# Side-chain requirements of a minibinder against a DUF3991 domain-containing protein

The target was a DUF3991 domain-containing protein from Bacilli, possibly a single domain of it, with the sequence: MAQTIMECSYGEAVRFLTGKEISKFDQTLIPKREFSYKLKDVSNPIAMRGYLKNQRQLSDETIDYFINQGVLSQANFKDRGAEYYAPVIVFKHFDSTHKMQGMALQGTQNDFNLYPERGKLKKILGTDSIAVL

The starting design was a helical minibinder of 77 residues: NRALFRRVMSILFGDDDSPDALKRDARALARDARGMSPRLRRRVERFVRRILRSGRLTTRDRDELLQLAYEAMREAQ

Modelled complex:
């Protein structure tokens, strides 16, 4: 909402005294970037359920809960350098106003040519980065 | 705010599953929890103490960690 402008305004005296307020002042002068979610969530996240249960040892109840809360989803994702789309887990980061601020992407399939260390995609993206994938 | 989210993702999906790496992340999680409500901070601190004692994550620990992360994000860190 217009809360960003009001926050910066109310914080100005503290900013003057501490120098920390330079970053809040910068927020006032620089428009906040909106996180744009552009992946297409699948309707039946089989790969995600299998990975979270079998490899990360989460319970089915917890997985279902967070799917239903809109926090967890599966999408097909073509990473930079890949010749294919692969299923990824999306853990979505929402703020208190239910606006998406970022996400974590976790691959479910091994590709040691593309990901030599652990074989799987792992990325964390936020509003201070481009969320186009 | 972003640090807490990043920390939880590292613990749940991390590449290093050694007890030492887990304990380092757990200590950092307690530091990241300073901005939470007193109730949520106490739950995180109790969770962290359990992990520091055991050096491992059970299914119950993983379930609890994900729930803590969700609650923290809703508190608008």
């Amino acid at each position: 909402m217009a809360q960003t402008i009001m926050e910066c305004s109310y914080g100005e005296a503290v900013r003057f005294l501490t120098g920390k307020e330079i970053s809040k002042f910068d927020q006032t002068l620089i428009p906040k970037r909106e996180f744009s979610y552009k992946l297409k969530d699948v309707s039946n996240p089989i790969a995600m359920r299998g990975y979270l249960k079998n490899q990360r040892q989460l319970s089915d109840e917890t997985i279902d809960y967070f799917i239903n809360q809109g926090v967890l989803s599966q999408a097909n994702f073509k990473d930079r350098g890949a010749e294919y789309y692969a299923p990824v887990i999306v853990f979505k980061h929402f703020d208190s106003t239910h606006k998406m601020q970022g996400m974590a992407l976790q691959g479910t399939q091994n590709d040691f040519n593309l990901y030599p260390e652990r074989g799987k995609l792992k990325k964390i993206l936020g509003t201070d980065s481009i969320a186009v994938l | 705010n972003r640090a807490l989210f990043r920390r939880v993702m590292s613990i749940l999906f991390g590449d290093d599953d050694s007890p030492d790496a887990l304990k380092r992340d757990a200590r950092a999680l307690a530091r990241d929890a300073r901005g939470m409500s007193p109730r949520l901070r106490r739950r995180v601190e109790r969770f962290v103490r359990r992990i520091l004692r055991s050096g491992r994550l059970t299914t119950r620990d993983r379930d609890e960690l994900l729930q803590l992360a969700y609650e923290a994000m809703r508190e608008a860190q």

In the starting model, binder helix 1 lay against target strand residues including Phe91, His93, Ala104 and Ile124, and reached the target helix bearing Tyr51, Leu52 and Arg56. Binder helix 4 ran from the target's Gln57–Ser59 loop past its Thr62 and Phe66 to its His93. All structures and binding effects described here were computed, and experiments would be needed to confirm them.

## Helix 1 and its approach to the target

Changing binder arginine 2 to threonine left predicted binding about the same. Arg2, in the loop before helix 1, had rested against target Gly126, whereas the shorter threonine only grazed target His93 and Ser129 in a shifted pose. The arginine's contact appeared to contribute little, and the starting design remained the current lead.

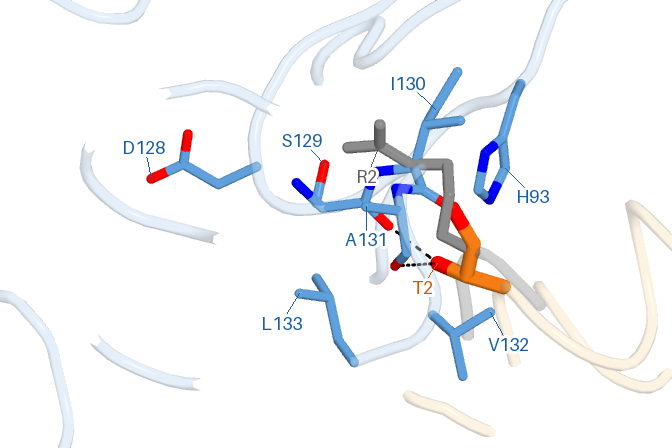
Arginine 2 to threonine near target His93 and Ser129, with the old side chain in gray, the new one in orange and target residues in blue. Only one of the repeated predictions is pictured each time, with dashes for its possible hydrogen bonds; some don't hold up in repeat predictions, and the text doesn't count them.

Replacing binder serine 10 with aspartate was predicted to stabilize the complex. Neither side chain made a steady contact with the target from this helix 1 position. The pose shifted and binder Leu12 lost its backbone hydrogen bond to target Arg56, so the contacts did not explain the gain. This variant became the current lead.

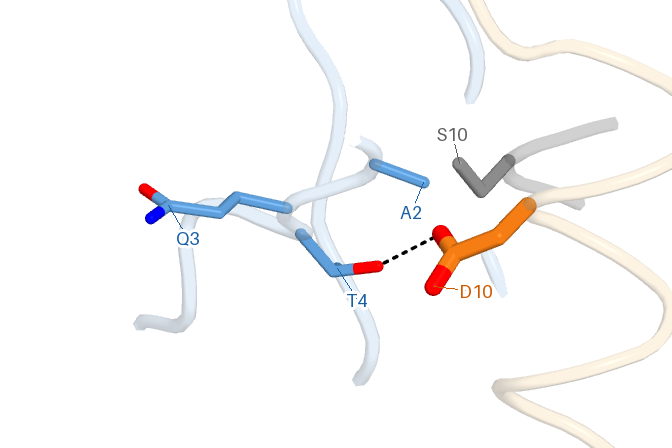
Serine 10 to aspartate, shown with target Ala2, Gln3 and Thr4.

With binder phenylalanine 13 changed to leucine and glutamine 67 to aspartate, computed binding went down sharply. Phe13 of helix 1 had nestled among target Tyr51, Leu52, Arg56 and Gln106. Leucine touched target Arg56, Phe91 and Gln106, but lost Tyr51, Leu52 and the backbone hydrogen bonds to Arg56 and Lys122. On helix 4, Asp67 scarcely reached target Phe66, against which glutamine had packed. Either smaller side chain could have been responsible, and neither was kept.

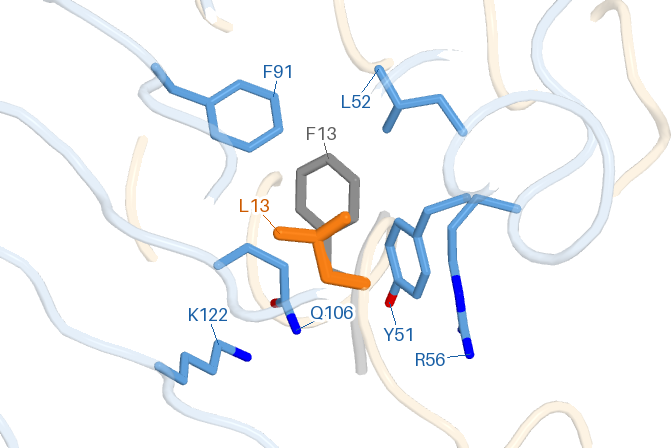
Phenylalanine 13 to leucine among target Tyr51, Leu52, Arg56, Phe91, Gln106 and Lys122.

## The binding face of helix 4

A variant combining binder aspartate 63 to serine with glutamine 67 to leucine came out behind in the prediction. Asp63 had hydrogen-bonded to target Thr62 and to both the backbone and side chain of target Ser59; serine retained only Thr62. Leu67 still lay against target Phe66, while binder Asp15 lost a salt bridge to target Arg56 as the pose moved. Serine's short reach was a plausible cause, though it was not tested alone. The pair was set aside.

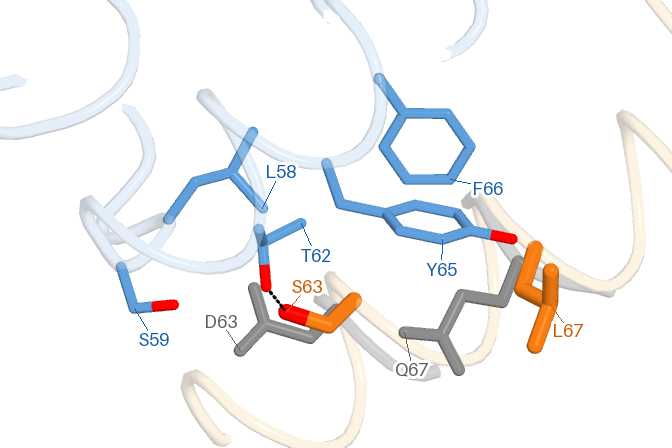
Aspartate 63 to serine and glutamine 67 to leucine, beside target Ser59, Thr62 and Phe66.

When binder methionine 73 was changed to leucine and arginine 74 to lysine, predicted binding was much stronger. Leu73 met target His93 as methionine had, and Lys74 gave up the arginine's faint contacts with target Phe94, Ser96 and His98. Elsewhere, binder Phe5 gained contact with target His93 and binder Arg62 with target Leu58, while binder Met9 left target Ala104. These modest changes did not fully account for so large a gain, nor single out either substitution. Both passed into the current lead.

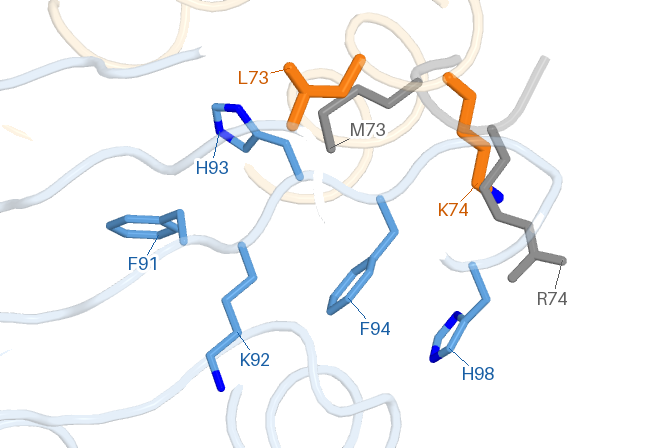
Methionine 73 to leucine and arginine 74 to lysine, near target His93, Phe94 and His98.

Substituting binder methionine 9 to threonine together with arginine 62 to isoleucine was predicted to destabilize the complex severely. The variant could not be placed reliably on the target and was dropped. In the current lead, Met9 of helix 1 covered target Phe91, while Arg62 of helix 4 hydrogen-bonded to the backbone of target Arg56 and lay along target Gln57 and Leu58. The shorter, β-branched replacements may have lacked the reach for these contacts.

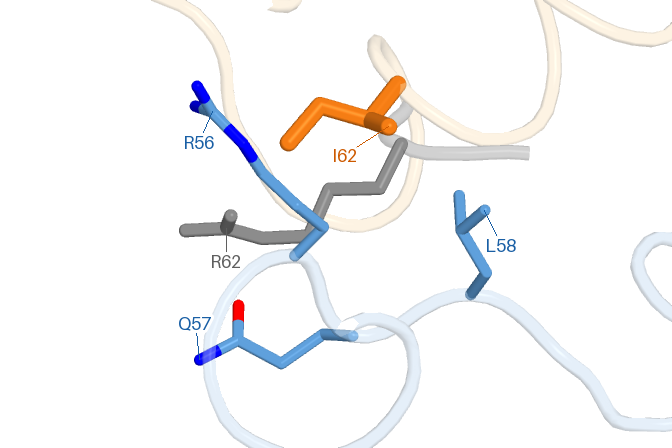
Arginine 62 to isoleucine beside target Arg56, Gln57 and Leu58.

On changing binder tyrosine 70 to phenylalanine, computed binding went up. Removing the hydroxyl eliminated hydrogen bonds to the backbone of target Val71 and Lys92, but the ring kept target Phe66, Val71 and Phe91 and added Leu72. Binder Leu66 gained contacts with target Leu58 and Thr62, and binder Asp10 formed a salt bridge with target Arg118. A buried hydroxyl must repay the cost of leaving water, so this largely nonpolar patch probably suited a plain ring better. The variant became the current lead.

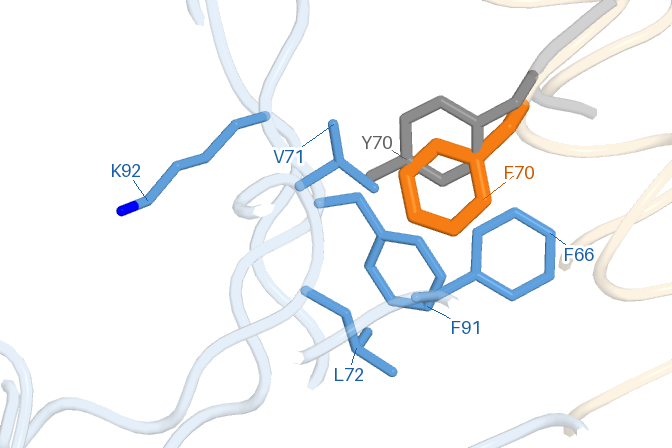
Tyrosine 70 to phenylalanine among target Phe66, Val71, Leu72, Phe91 and Lys92.

## The hydrophobic centre of the interface

Binder phenylalanine 13 to arginine, paired with aspartate 63 to glutamate, came out far behind in the prediction. No dependable pose emerged, and the current lead was retained. Arginine would have put a charge where the ring met target Tyr51, Leu52 and Phe91, while glutamate's extra methylene could have displaced the carboxylate from target Ser59 and Thr62. The two effects could not be separated.

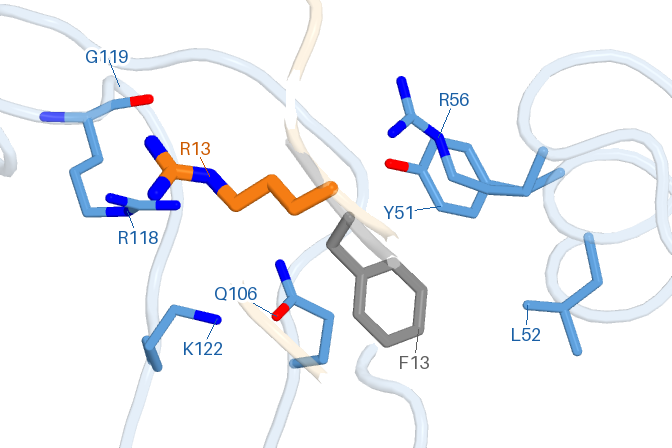
Phenylalanine 13 to arginine, laid onto the earlier design's pose near target Tyr51, Leu52, Arg56 and Gln106.

For binder arginine 62 to leucine with phenylalanine 70 to leucine, predicted binding was much weaker. The bound arrangement was uncertain, and the variant was discarded. A leucine side chain at position 62 could not donate the hydrogen bond to the backbone of target Arg56, and at position 70 it would presumably cover less of target Phe66, Val71, Leu72 and Phe91 than the ring had.

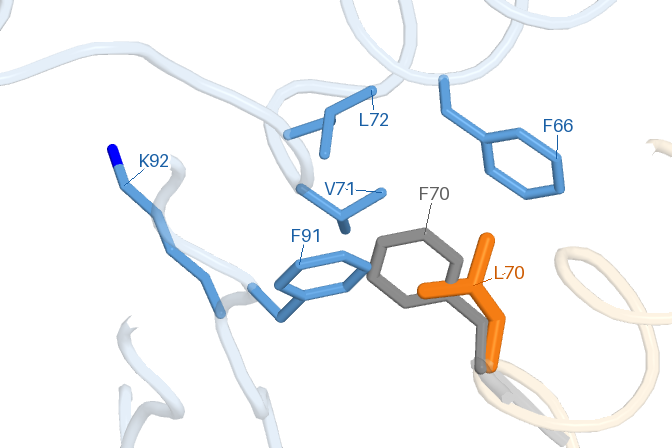
Phenylalanine 70 to leucine, superposed on the earlier design's pose with target Phe66, Val71, Leu72 and Phe91.

The substitution of binder leucine 12 to phenylalanine was predicted to destabilize the complex. This helix 1 residue kept its backbone hydrogen bond to target Arg56, present again in the current lead, and the new ring reached target Phe66 and Phe91. However, the pose shifted: although binder Phe5 gained contacts, binder Phe13 lost its packing against target Leu52 and Arg56, and binder Asp10 parted from target Arg118. The added bulk seemed to cost more than it supplied, so leucine stayed.

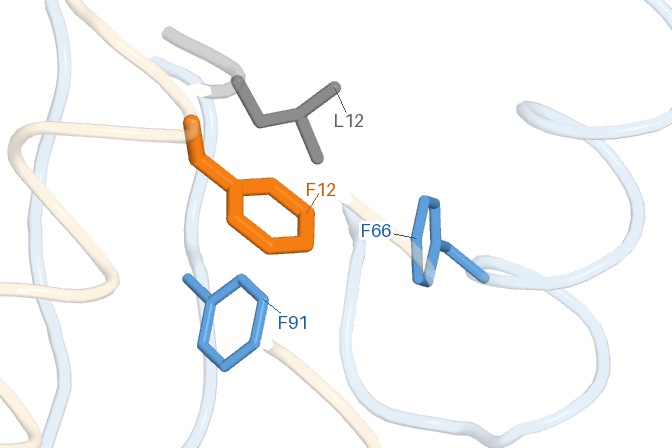
Leucine 12 to phenylalanine beside target Phe66 and Phe91, with the old binder laid onto the new pose.

After binder phenylalanine 5 was changed to methionine and leucine 66 to phenylalanine, computed binding went down steeply. Met5 touched target His93 in place of Ala104 and Ile124. The ring at binder position 66 retained target Leu58 and Phe66 but lost Thr62 and Phe91. In the shifted pose, polar links from binder Asp15 to target Arg56 and from binder Thr59 to target Gln57 also broke. Either change in shape might have unseated the helices, and neither was carried forward.

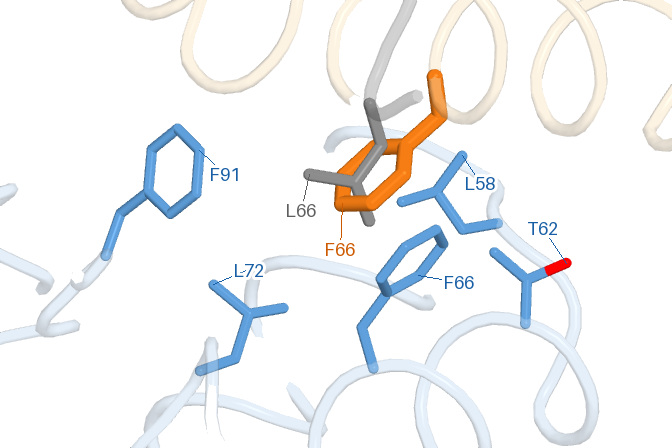
Binder leucine 66 to phenylalanine among target Leu58, Thr62, Phe66, Leu72 and Phe91.

Exchanging binder leucine 12 for isoleucine made predicted binding far weaker. The backbone hydrogen bond to target Arg56 gave way to a glancing contact, binder Phe5 lost target Ile124, and binder Asp10 lost its salt bridge to target Arg118. Because the two residues are isomers, shape was the likely cause: branching next to the backbone may have disturbed the end of helix 1. The current lead kept Leu12.

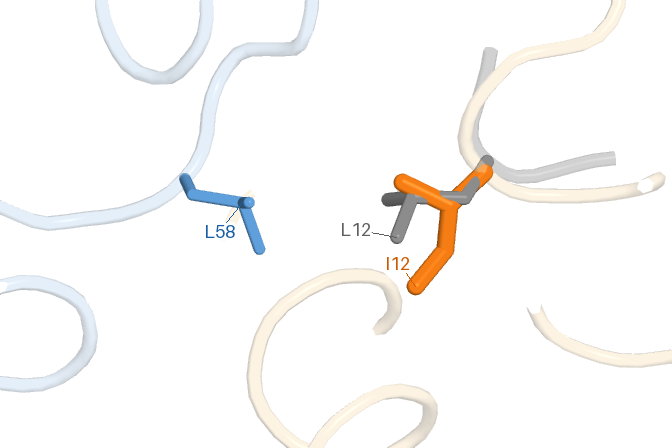
Leucine 12 to isoleucine near target Leu58.

## Polar contacts and the rim of the site

Binder aspartate 63 to tyrosine was predicted to destabilize the complex greatly. The variant had no reliable bound pose and was not adopted. A bulky phenol probably could not occupy the space where the compact carboxylate accepted hydrogen bonds from target Ser59 and Thr62.

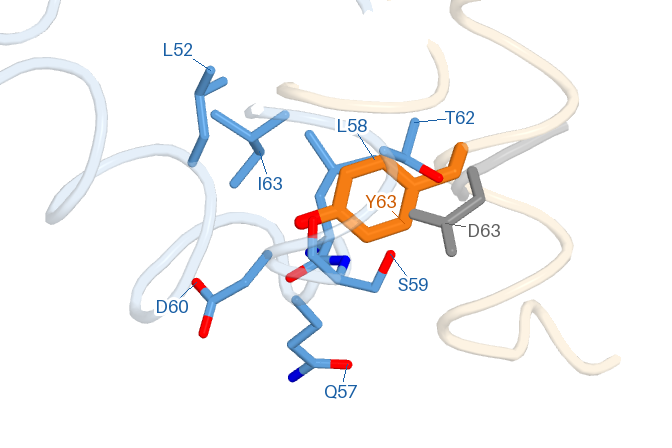
Aspartate 63 to tyrosine, laid onto the earlier design's pose beside target Leu58, Ser59, Asp60 and Thr62.

With binder arginine 2 changed to methionine and aspartate 63 to asparagine, computed binding was essentially unchanged. Met2 lay against target Ile124, as arginine did in the current lead, and Asn63 reproduced the hydrogen bonds to target Ser59 and Thr62. Unless the substitutions offset each other, this suggested that size and hydrogen-bonding geometry mattered more than charge at position 63. The current lead stayed as it was.

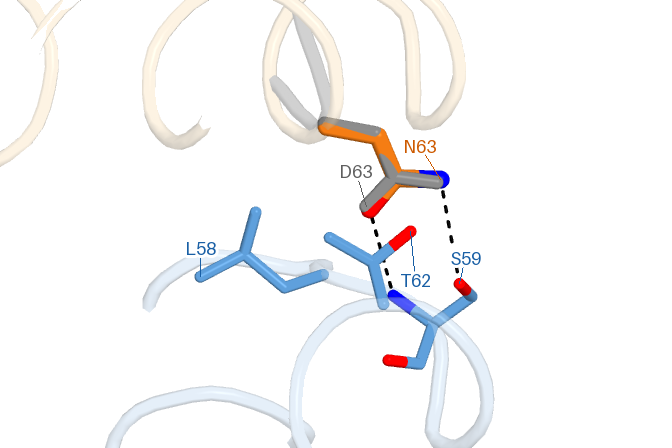
Aspartate 63 to asparagine with target Leu58, Ser59 and Thr62.

The variant carrying binder lysine 74 to tyrosine came out far behind in the prediction. It could not be positioned with confidence, although Lys74, near the end of helix 4, had only brushed target His93. The contacts offered no explanation for the loss, and lysine was retained.

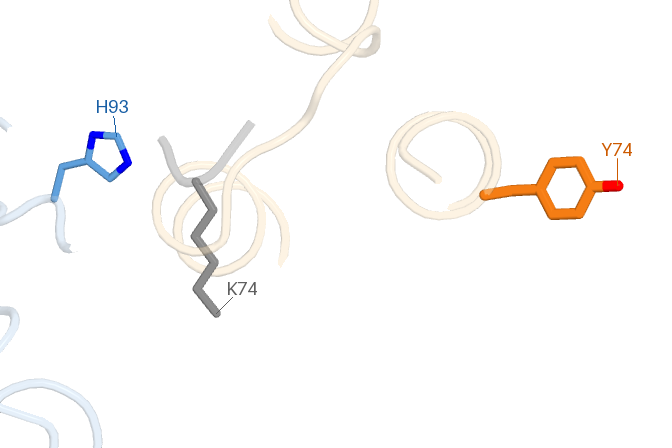
Lysine 74 to tyrosine, superposed on the earlier design's pose next to target His93.

When binder phenylalanine 5 was replaced by valine, predicted binding was weaker. The ring had spanned target Ala104 and Ile124, whereas valine reached only Ile124. Binder Met9 picked up target Ala104 and Gln106, and binder Arg6 met target Lys122, but these contacts apparently did not make up for the smaller side chain's poorer coverage of the strands. Phe5 was kept.

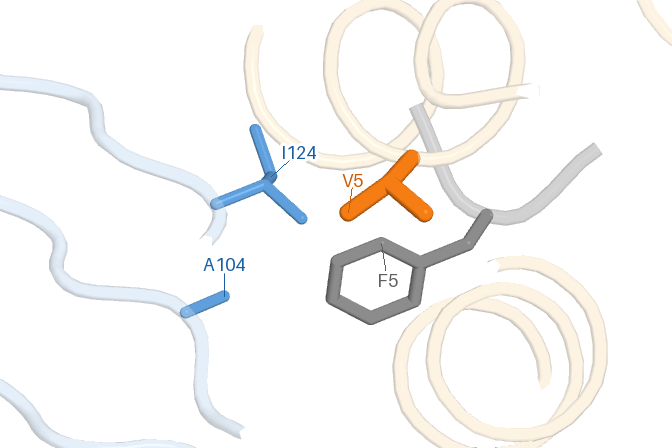
Phenylalanine 5 to valine beside target Ala104 and Ile124.

Together, binder aspartate 15 to leucine and arginine 62 to glutamine were predicted to destabilize the complex markedly. No trustworthy pose was obtained, and the pair was rejected. Both original residues had engaged target Arg56, Asp15 through a salt bridge from the loop after helix 1 and Arg62 through a hydrogen bond to its backbone. Glutamine would have removed the like-charge approach of binder Arg62 to target Arg56, but any benefit was presumably outweighed by losing one or both interactions.

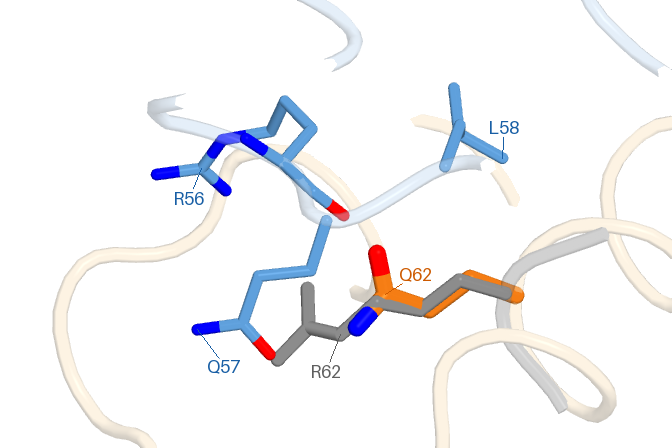
Arginine 62 to glutamine, laid onto the earlier design's pose with target Arg56, Gln57 and Leu58.

With binder aspartate 10 changed to alanine and lysine 74 to methionine, computed binding went down by a wide margin. Ala10 had no steady contact in place of the salt bridge to target Arg118. The binder also adopted a different pose, in which Met74 lay among target Tyr51, Leu52, Arg56 and Gln106, the patch previously held by binder Phe13. These contacts therefore reflected a different binding mode rather than an addition to the existing one. Neither substitution was kept.

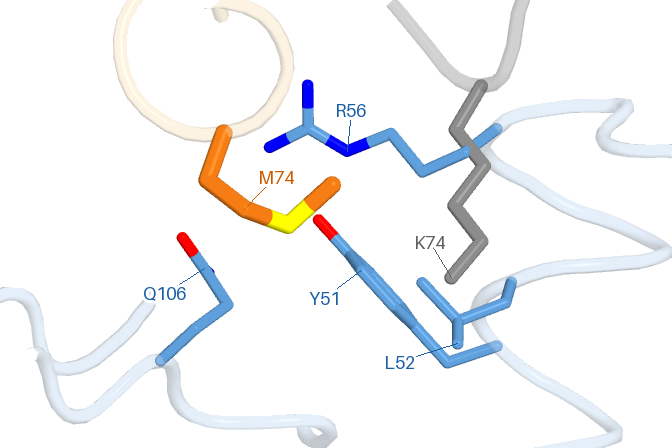
Lysine 74 to methionine among target Tyr51, Leu52, Arg56 and Gln106, with the old binder laid onto the new pose.

## The interface as a whole

The best design overall carried serine 10 to aspartate, tyrosine 70 to phenylalanine, methionine 73 to leucine and arginine 74 to lysine. Its predicted binding was far stronger than that of the starting design, and its interface was modelled with confidence.

Its sequence was: NRALFRRVMDILFGDDDSPDALKRDARALARDARGMSPRLRRRVERFVRRILRSGRLTTRDRDELLQLAFEALKEAQ

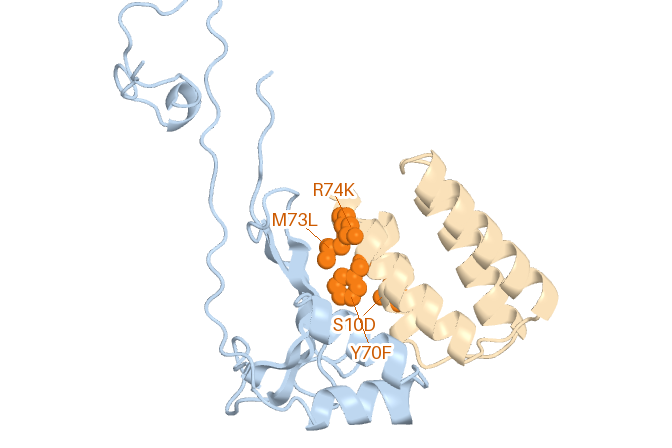
The whole final complex, with the target in pale blue, the binder in pale orange and the side chains that differ from the start as orange spheres.

The predictions favored a closely fitted nonpolar centre built from two binder helices. On helix 1, this meant an aromatic Phe13 against target Tyr51, Leu52, Arg56 and Phe91, supported by binder Phe5 and Met9 on the target's strands and by leucine at position 12. On helix 4, it meant Leu66 and a hydroxyl-free Phe70 against target Phe66 and Phe91, with binder Leu73 and Lys74 favored as a pair.

Around this centre, the predictions favored a compact hydrogen-bond acceptor, aspartate or asparagine, at binder position 63 for target Ser59 and Thr62. The best design also offered Asp10 and Asp15 to target Arg118 and Arg56 respectively, and its Arg62 to the backbone of target Arg56, although binder positions 15 and 62 were never varied alone. Binder position 2 appeared tolerant.

The single substitutions argued against phenylalanine or isoleucine at binder position 12, valine at 5, and tyrosine at 63 or 74. The paired ones cautioned, less specifically, against giving up the rings at 13 and 70, replacing Arg62 or enlarging Leu66. New hydrophobic contacts were not favored when they came with a displacement of the existing interface.